Client: The target is the ribonuclease P protein component of Vibrio vulnificus: MNTYAFNRELRLLTPEHYQNVFQQAHRAGSPHFTIIARNNNLSHPRLGLAVPKKQIKTAVGRNRFKRLARESFRNTQHQLPNKDFVVIAKKSAQDLSNEELFKLFDKLWHRLSRPSRG

The starting nanobody, numbered sequentially along its chain, is: EVQLLESGGGEVQPGGSLRLSCAASGFTLSDYFMSWYRQAPGKQREWVSVIVDVDFILYAESVKGRFTISRDNAKNTLYLQMSSLRAEDTAVYYCVRLNIPDVDDPKKPYDYWGQGTLVTVKP

Modelled complex:
């Protein structure tokens, strides 16, 4: 039974959380946004968001992107590996429809769900 | 063709400052994740800082507050301003363009590394 699946436990909250992802990140991108990921030691994935004001200037636009990213993560979380994910928005993401953004998120989640190569 | 040329290394006293430069050619620097790594003698390579294509910046904890990454898009150049230098900062510093695989291109492209510039902080 799905309650609000994007609780505090599923969020990257501290600068240290974000720094840890960048140290040995797996990376996948598009012209519109990038997702980086690192294995965690938890029993679930986590999500962090970077939506720079220099890229998406309006609060409405930034909140829309954040909402869509969280919704995509929430709906995919049970298929995601136990990784910490950081989504980084580019200016052009605001030009995509909700459907286009969700399709692109699905491609990137899939790319980052493959096992690490040894 | 992609080229990264680091400069600005040298010897410095503890507490001193240096500015490293990385001149990039063959690509637009601001379109990529750009990073500094370093390797001290006998140690593995260590991440120092990253600036992503949207000016989101992160630092390793060991350099936070002392180092500043930046770029000059007109000169296509990445910088690392280092201050309050310590003996443990002695290393070869590398400019790196991080590969971000495109979802529509499944190839395994490589990160691009410069040749490095040596920073020595005297004991």
């Amino acid at each position: 039974m799905n309650t609000y699946a994007f609780n505090r436990e599923l969020r990257l909250l501290t600068p240290e959380h974000y720094q840890n992802v960048f140290q040995q990140a797996h990376r996948a991108g598009s012209p519109h946004f990038t997702i980086i990921a690192r294995n965690n030691n938890l029993s679930h994935p986590r999500l962090g968001l970077a939506v720079p004001k220099k890229q998406i200037k309006t609060a409405v636009g930034r909140n829309r992107f954040k909402r869509l990213a969280r919704e995509s993560f929430r709906n995919t979380q049970h298929q995601l590996p136990n990784k910490d994910f950081v989504v980084i928005a580019k200016k052009s993401a605001q030009d995509l429809s909700n459907e286009e953004l969700f399709k692109l998120f699905d491609k990137l989640w899939h790319r980052l769900s493959r096992p690490s190569r040894g | 063709e992609v080229q990264l040329l680091e400069s600005g290394g040298g010897e410095v006293q503890p507490g001193g400052s240096l500015r490293l430069s990385c001149a990039a050619s063959g690509f637009t620097l601001s379109d990529y994740f750009m990073s500094w790594y370093r390797q001290a003698p006998g140690k593995q390579r260590e991440w120092v800082s990253v600036i992503v294509d949207v000016d989101f910046i992160l630092y390793a904890e060991s350099v936070k507050g002392r180092f500043t990454i930046s770029r000059d898009n007109a000169k296509n150049t990445l910088y690392l301003q280092m201050s309050s230098l310590r003996a443990e900062d002695t290393a070869v510093y590398y400019c790196v363009r991080l590969n971000i695989p495109d979802v529509d291109d499944p190839k395994k492209p490589y990160d691009y590394w410069g040749q490095g510039t040596l920073v020595t902080v005297k004991p």

Consultant: Every structure and effect on binding here is computed, not measured.

Client: What does F56I, in CDR2, do in the first round?

Consultant: Computed binding goes down. The binder's Phe56 rests against target Tyr18, Phe22 and Ala50, and the smaller isoleucine may cover that hydrophobic patch less well. The mutant has no reliable pose to confirm this.

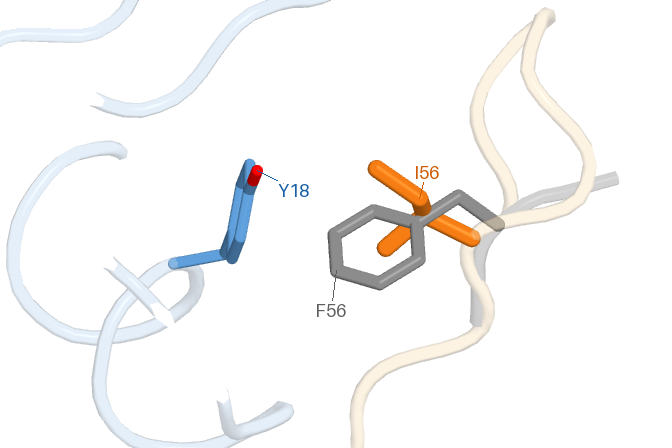
F56I with target Tyr18; close-ups show old side chains in gray, new ones in orange and target residues in blue. Throughout, dashed lines are the polar contacts of just the one model drawn; the text follows the consensus of the predictions, so the two can differ.

Client: And P101K/V103A, in CDR3?

Consultant: The pair is predicted to bind far more weakly. Both original residues form backbone hydrogen bonds with target Gly29, and Pro101 lies against target Arg27. Lysine might loosen the loop and bring like charges together, but the pose is uncertain and this round cannot separate the mutations.

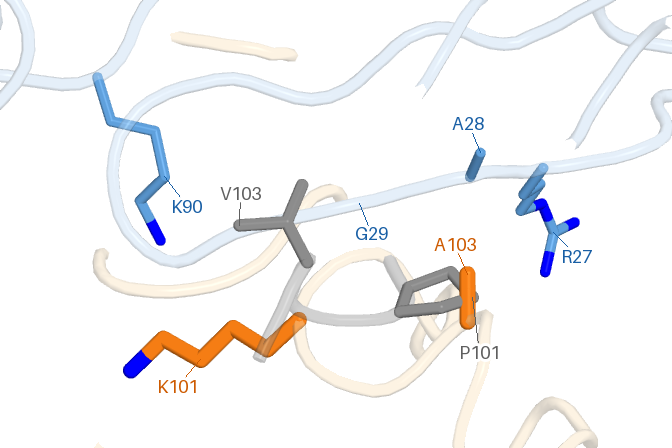
P101K/V103A with target Arg27, Ala28, Gly29 and Lys90.

Client: What about V103A alone?

Consultant: Computed binding barely moves, so valine stays. Alanine keeps the bond to target Gly29 and the contact with Leu108, while losing those with target Lys107 and Arg111, which nearby loop residues now touch. This tolerance suggests that P101K drives the previous loss.

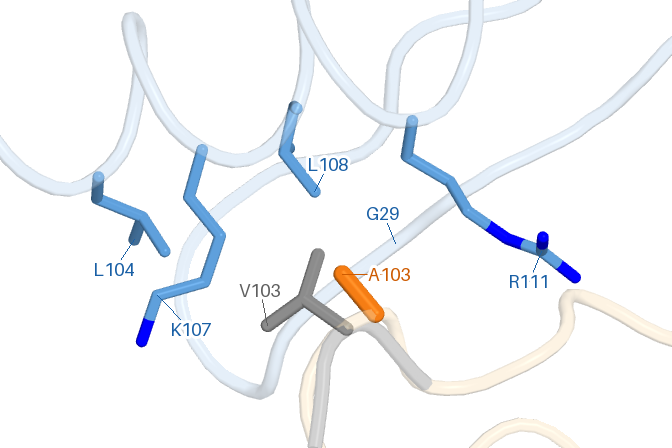
V103A with target Gly29, Leu104, Lys107, Leu108 and Arg111.

Client: How does P101Y/Y110S fare, also in CDR3?

Consultant: Computed binding goes down sharply, with no dependable pose. The binder's Tyr110 has no steady target contact, so losing the rigid Pro101 is a tempting explanation. Tyr110 could support the loop, though, and either mutation may be responsible.

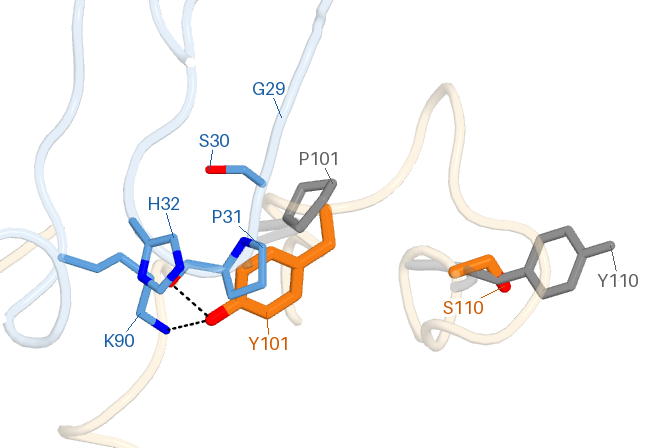
P101Y/Y110S with target Gly29, Ser30, Pro31, His32 and Lys90.

Client: What happens with Y59Q, in CDR2?

Consultant: It is predicted to bind much more weakly. Tyr59 only grazes target Gln19, and the mutant cannot be placed reliably, so the contacts don't explain so large a drop.

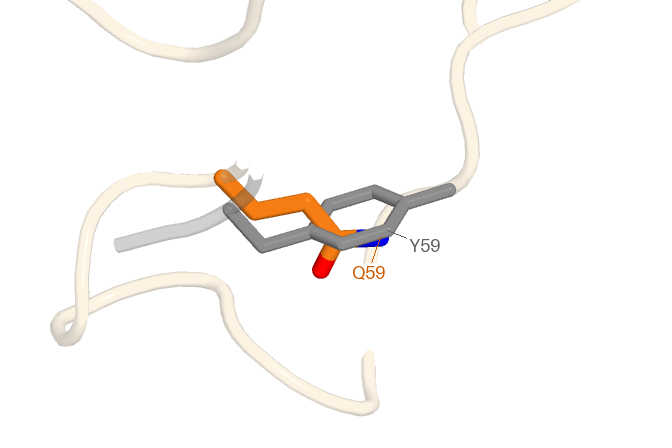
The Y59Q mutation in close-up.

Client: And K108Y, in CDR3?

Consultant: Computed binding goes down. Lys108 makes no lasting contact with the target and the mutant's pose is unsettled, which leaves the cause unclear.

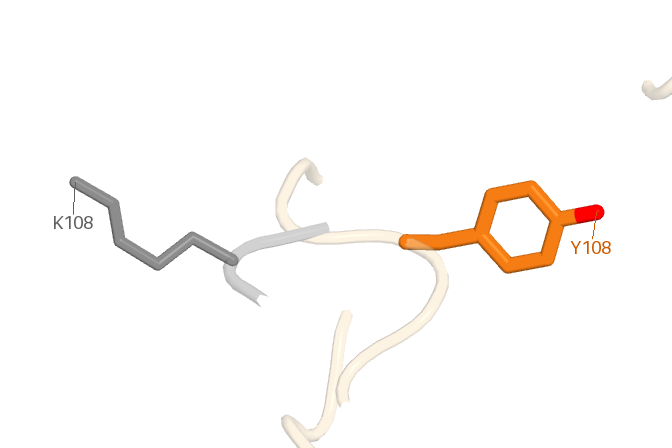
The K108Y mutation in close-up.

Client: What does I100Y do in that loop?

Consultant: The mutant is predicted to bind more weakly, so the start remains the best design so far. Ile100 sits against target Arg27 and Thr34. Tyrosine may be too bulky there, though its placement is uncertain.

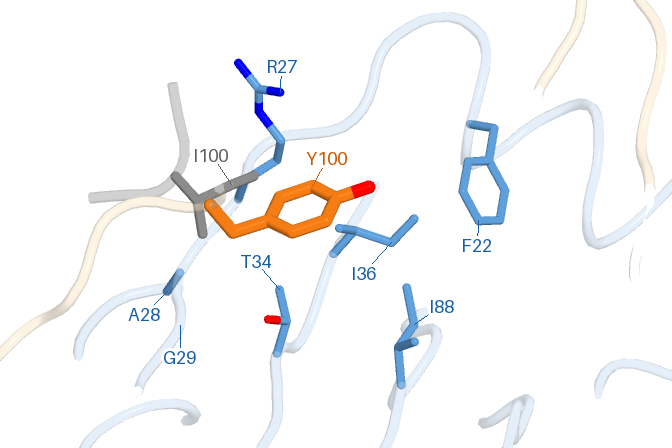
I100Y with target Phe22, Arg27, Thr34, Ile36 and Ile88.

Client: How about F56I/D102P, spanning CDR2 and CDR3?

Consultant: Computed binding goes up, making this the best design so far. Ile56 trades the old contacts with target Tyr18, Phe22 and Ala50 for target Pro52. Where Asp102 only brushes the target, Pro102 makes a backbone hydrogen bond to target Arg111, perhaps by stiffening the loop in a suitable shape. Since F56I alone is unfavorable, the gain appears to need D102P, either by itself or through the combination.

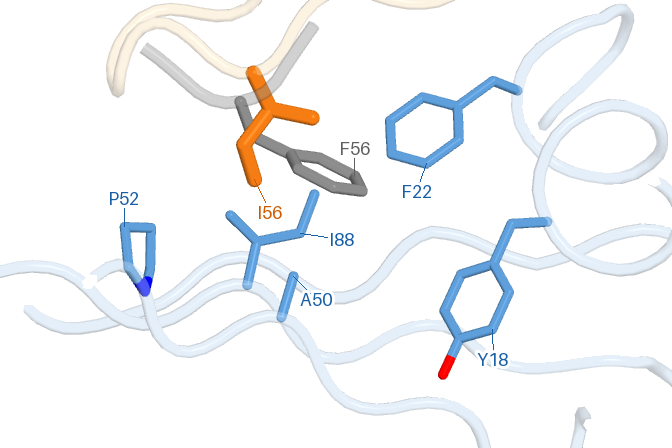
F56I with target Tyr18, Phe22, Ala50, Pro52 and Ile88.

Client: With both carried forward, what does P102W/V103H do?

Consultant: Computed binding goes down steeply, and the pair is dropped. The backbones of Pro102 and Val103 bond to target Arg111, and the valine also meets target Gly29, Lys107 and Leu108. Two aromatic side chains may crowd or reshape this stretch, but there is no trustworthy pose, and neither can be blamed alone.

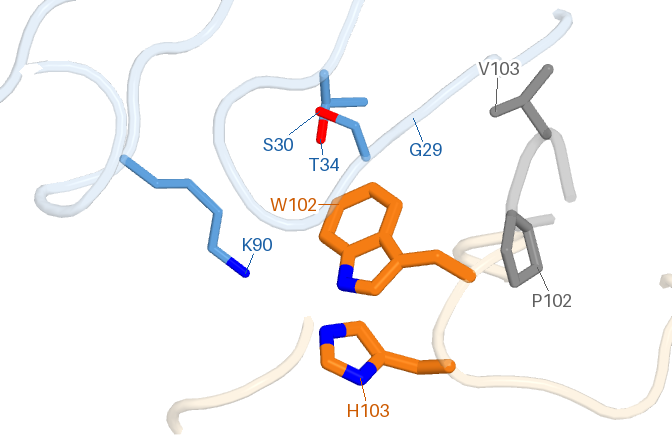
P102W/V103H with target Gly29, Ser30, Thr34 and Lys90.

Client: And N99S, earlier in CDR3?

Consultant: Predicted binding is about the same, so it isn't kept. Serine preserves the hydrogen bond to target Arg27, as suits a bond made by the backbone. Elsewhere, added contacts with target Ile88 and Tyr18 may offset a lost hydrogen bond to target Arg111 and a lost salt bridge to target Lys107.

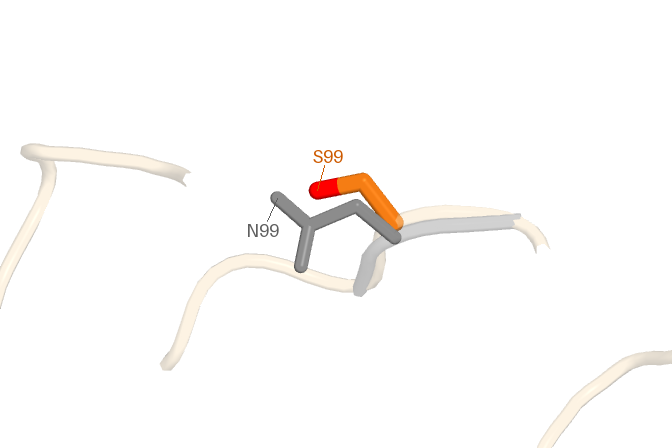
The N99S mutation in close-up.

Client: What comes of P106T, further along the loop?

Consultant: It is predicted to bind far more weakly, and its pose is unresolved. Pro106 scarcely reaches target Arg111, so direct contact explains little. Its ring may instead hold CDR3 in shape.

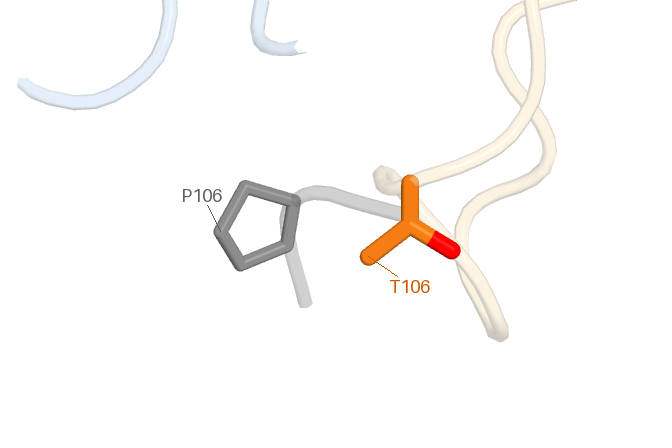
The P106T mutation in close-up.

Client: What about V52T, in CDR2?

Consultant: Computed binding goes up by a large margin, and Thr52 joins the best design so far. Both side chains lie against target Phe22, and the binder's Leu58 regains a contact with target Tyr18 lost with F56I/D102P. Threonine keeps valine's branched shape but swaps a methyl for a hydroxyl, which might suit a partly exposed position. The contacts don't account for the size of the gain.

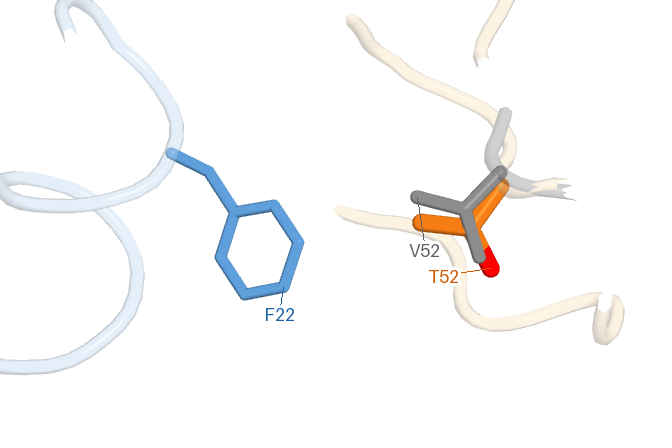
V52T with target Phe22.

Client: How does N99D do on that design?

Consultant: It is predicted to bind slightly more tightly and is carried forward. The backbone bond to target Arg27 persists, and the binder's Asp105 gains one to target Arg111. As neutral serine makes little difference, a negative charge near Arg27 may be what helps, although Asp99 shows no salt bridge.

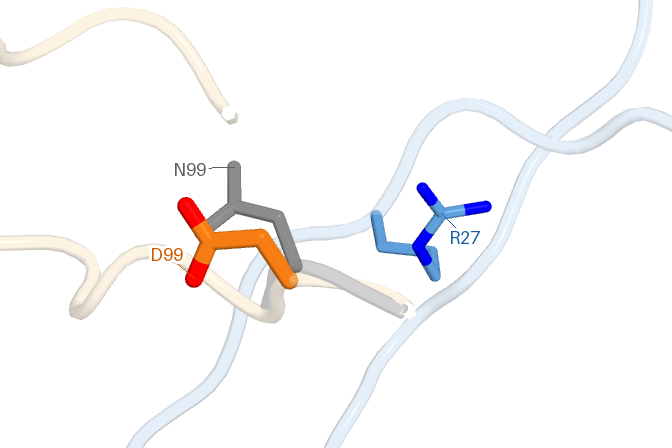
N99D with target Arg27.

Client: And I100T, next door?

Consultant: Computed binding holds roughly level, so isoleucine stays. Ile100 now touches target Ala28, whereas threonine touches target Arg27. Taken with I100Y, this suggests that compact size matters more here than hydrophobicity.

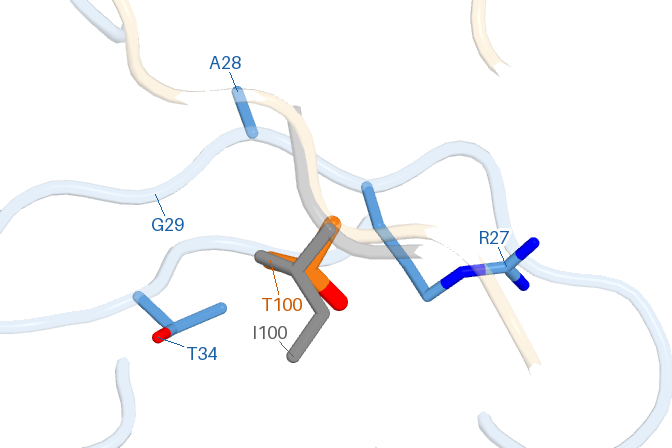
I100T with target Arg27, Ala28, Gly29 and Thr34.

Client: What does K108L do in CDR3?

Consultant: There is little change in computed binding, and it isn't adopted. Lysine skims target Gly118, and leucine skims target Ser116. The binder's Asp55 gains a salt bridge to target Lys54 while its Leu58 loses target Tyr18 and Gln19, among shifts that may cancel.

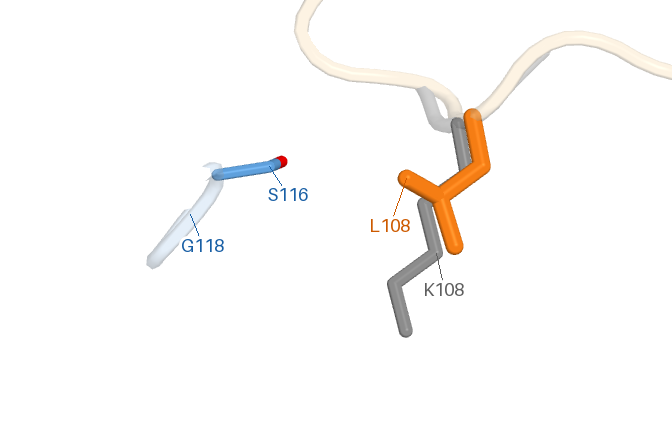
K108L with target Ser116 and Gly118.

Client: Which design is best overall?

Consultant: The one carrying V52T/F56I/N99D/D102P, which has a confidently modelled interface and is predicted to bind far more tightly than the start: EVQLLESGGGEVQPGGSLRLSCAASGFTLSDYFMSWYRQAPGKQREWVSVITDVDIILYAESVKGRFTISRDNAKNTLYLQMSSLRAEDTAVYYCVRLDIPPVDDPKKPYDYWGQGTLVTVKP

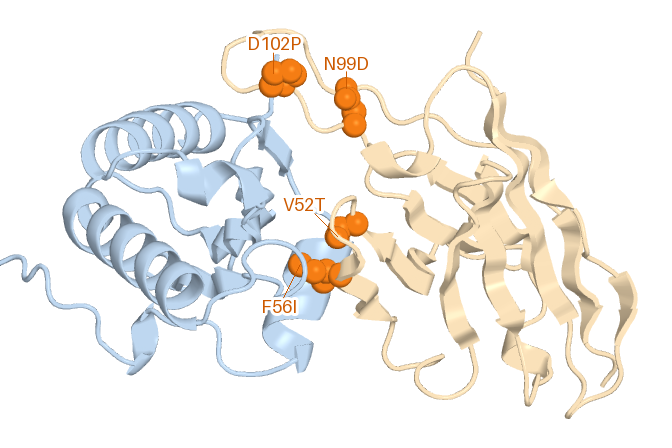
The final complex, with the target in pale blue, the binder in pale orange and side chains that differ from the start as orange spheres.

Client: So what does this target want from a binder?

Consultant: The predictions favor nonpolar cover for its hydrophobic surface. The binder's Val50 and Leu58 meet target Phe22, Val54 and Ile56 meet target Pro52, and Phe33 meets target Ile88. Binder position 52 is the exception, strongly preferring threonine to valine.

They also favor a CDR3 that offers its backbone to target Arg27, Gly29 and Arg111, with prolines at binder positions 101, 102 and 106 probably setting its shape. Acidic side chains complement the basic surface: the binder's Asp53, Asp104 and Asp111 pair with target Lys90, Lys107 and Arg27 respectively, and aspartate at 99 adds a little.

Compact residues suit binder positions 100 and 103, where threonine and alanine respectively are tolerated. The predictions argue against tyrosine at 100 or 108, against the tested changes that remove CDR3 prolines, and against glutamine in place of Tyr59. A residue that hardly touches the target is not necessarily free to change.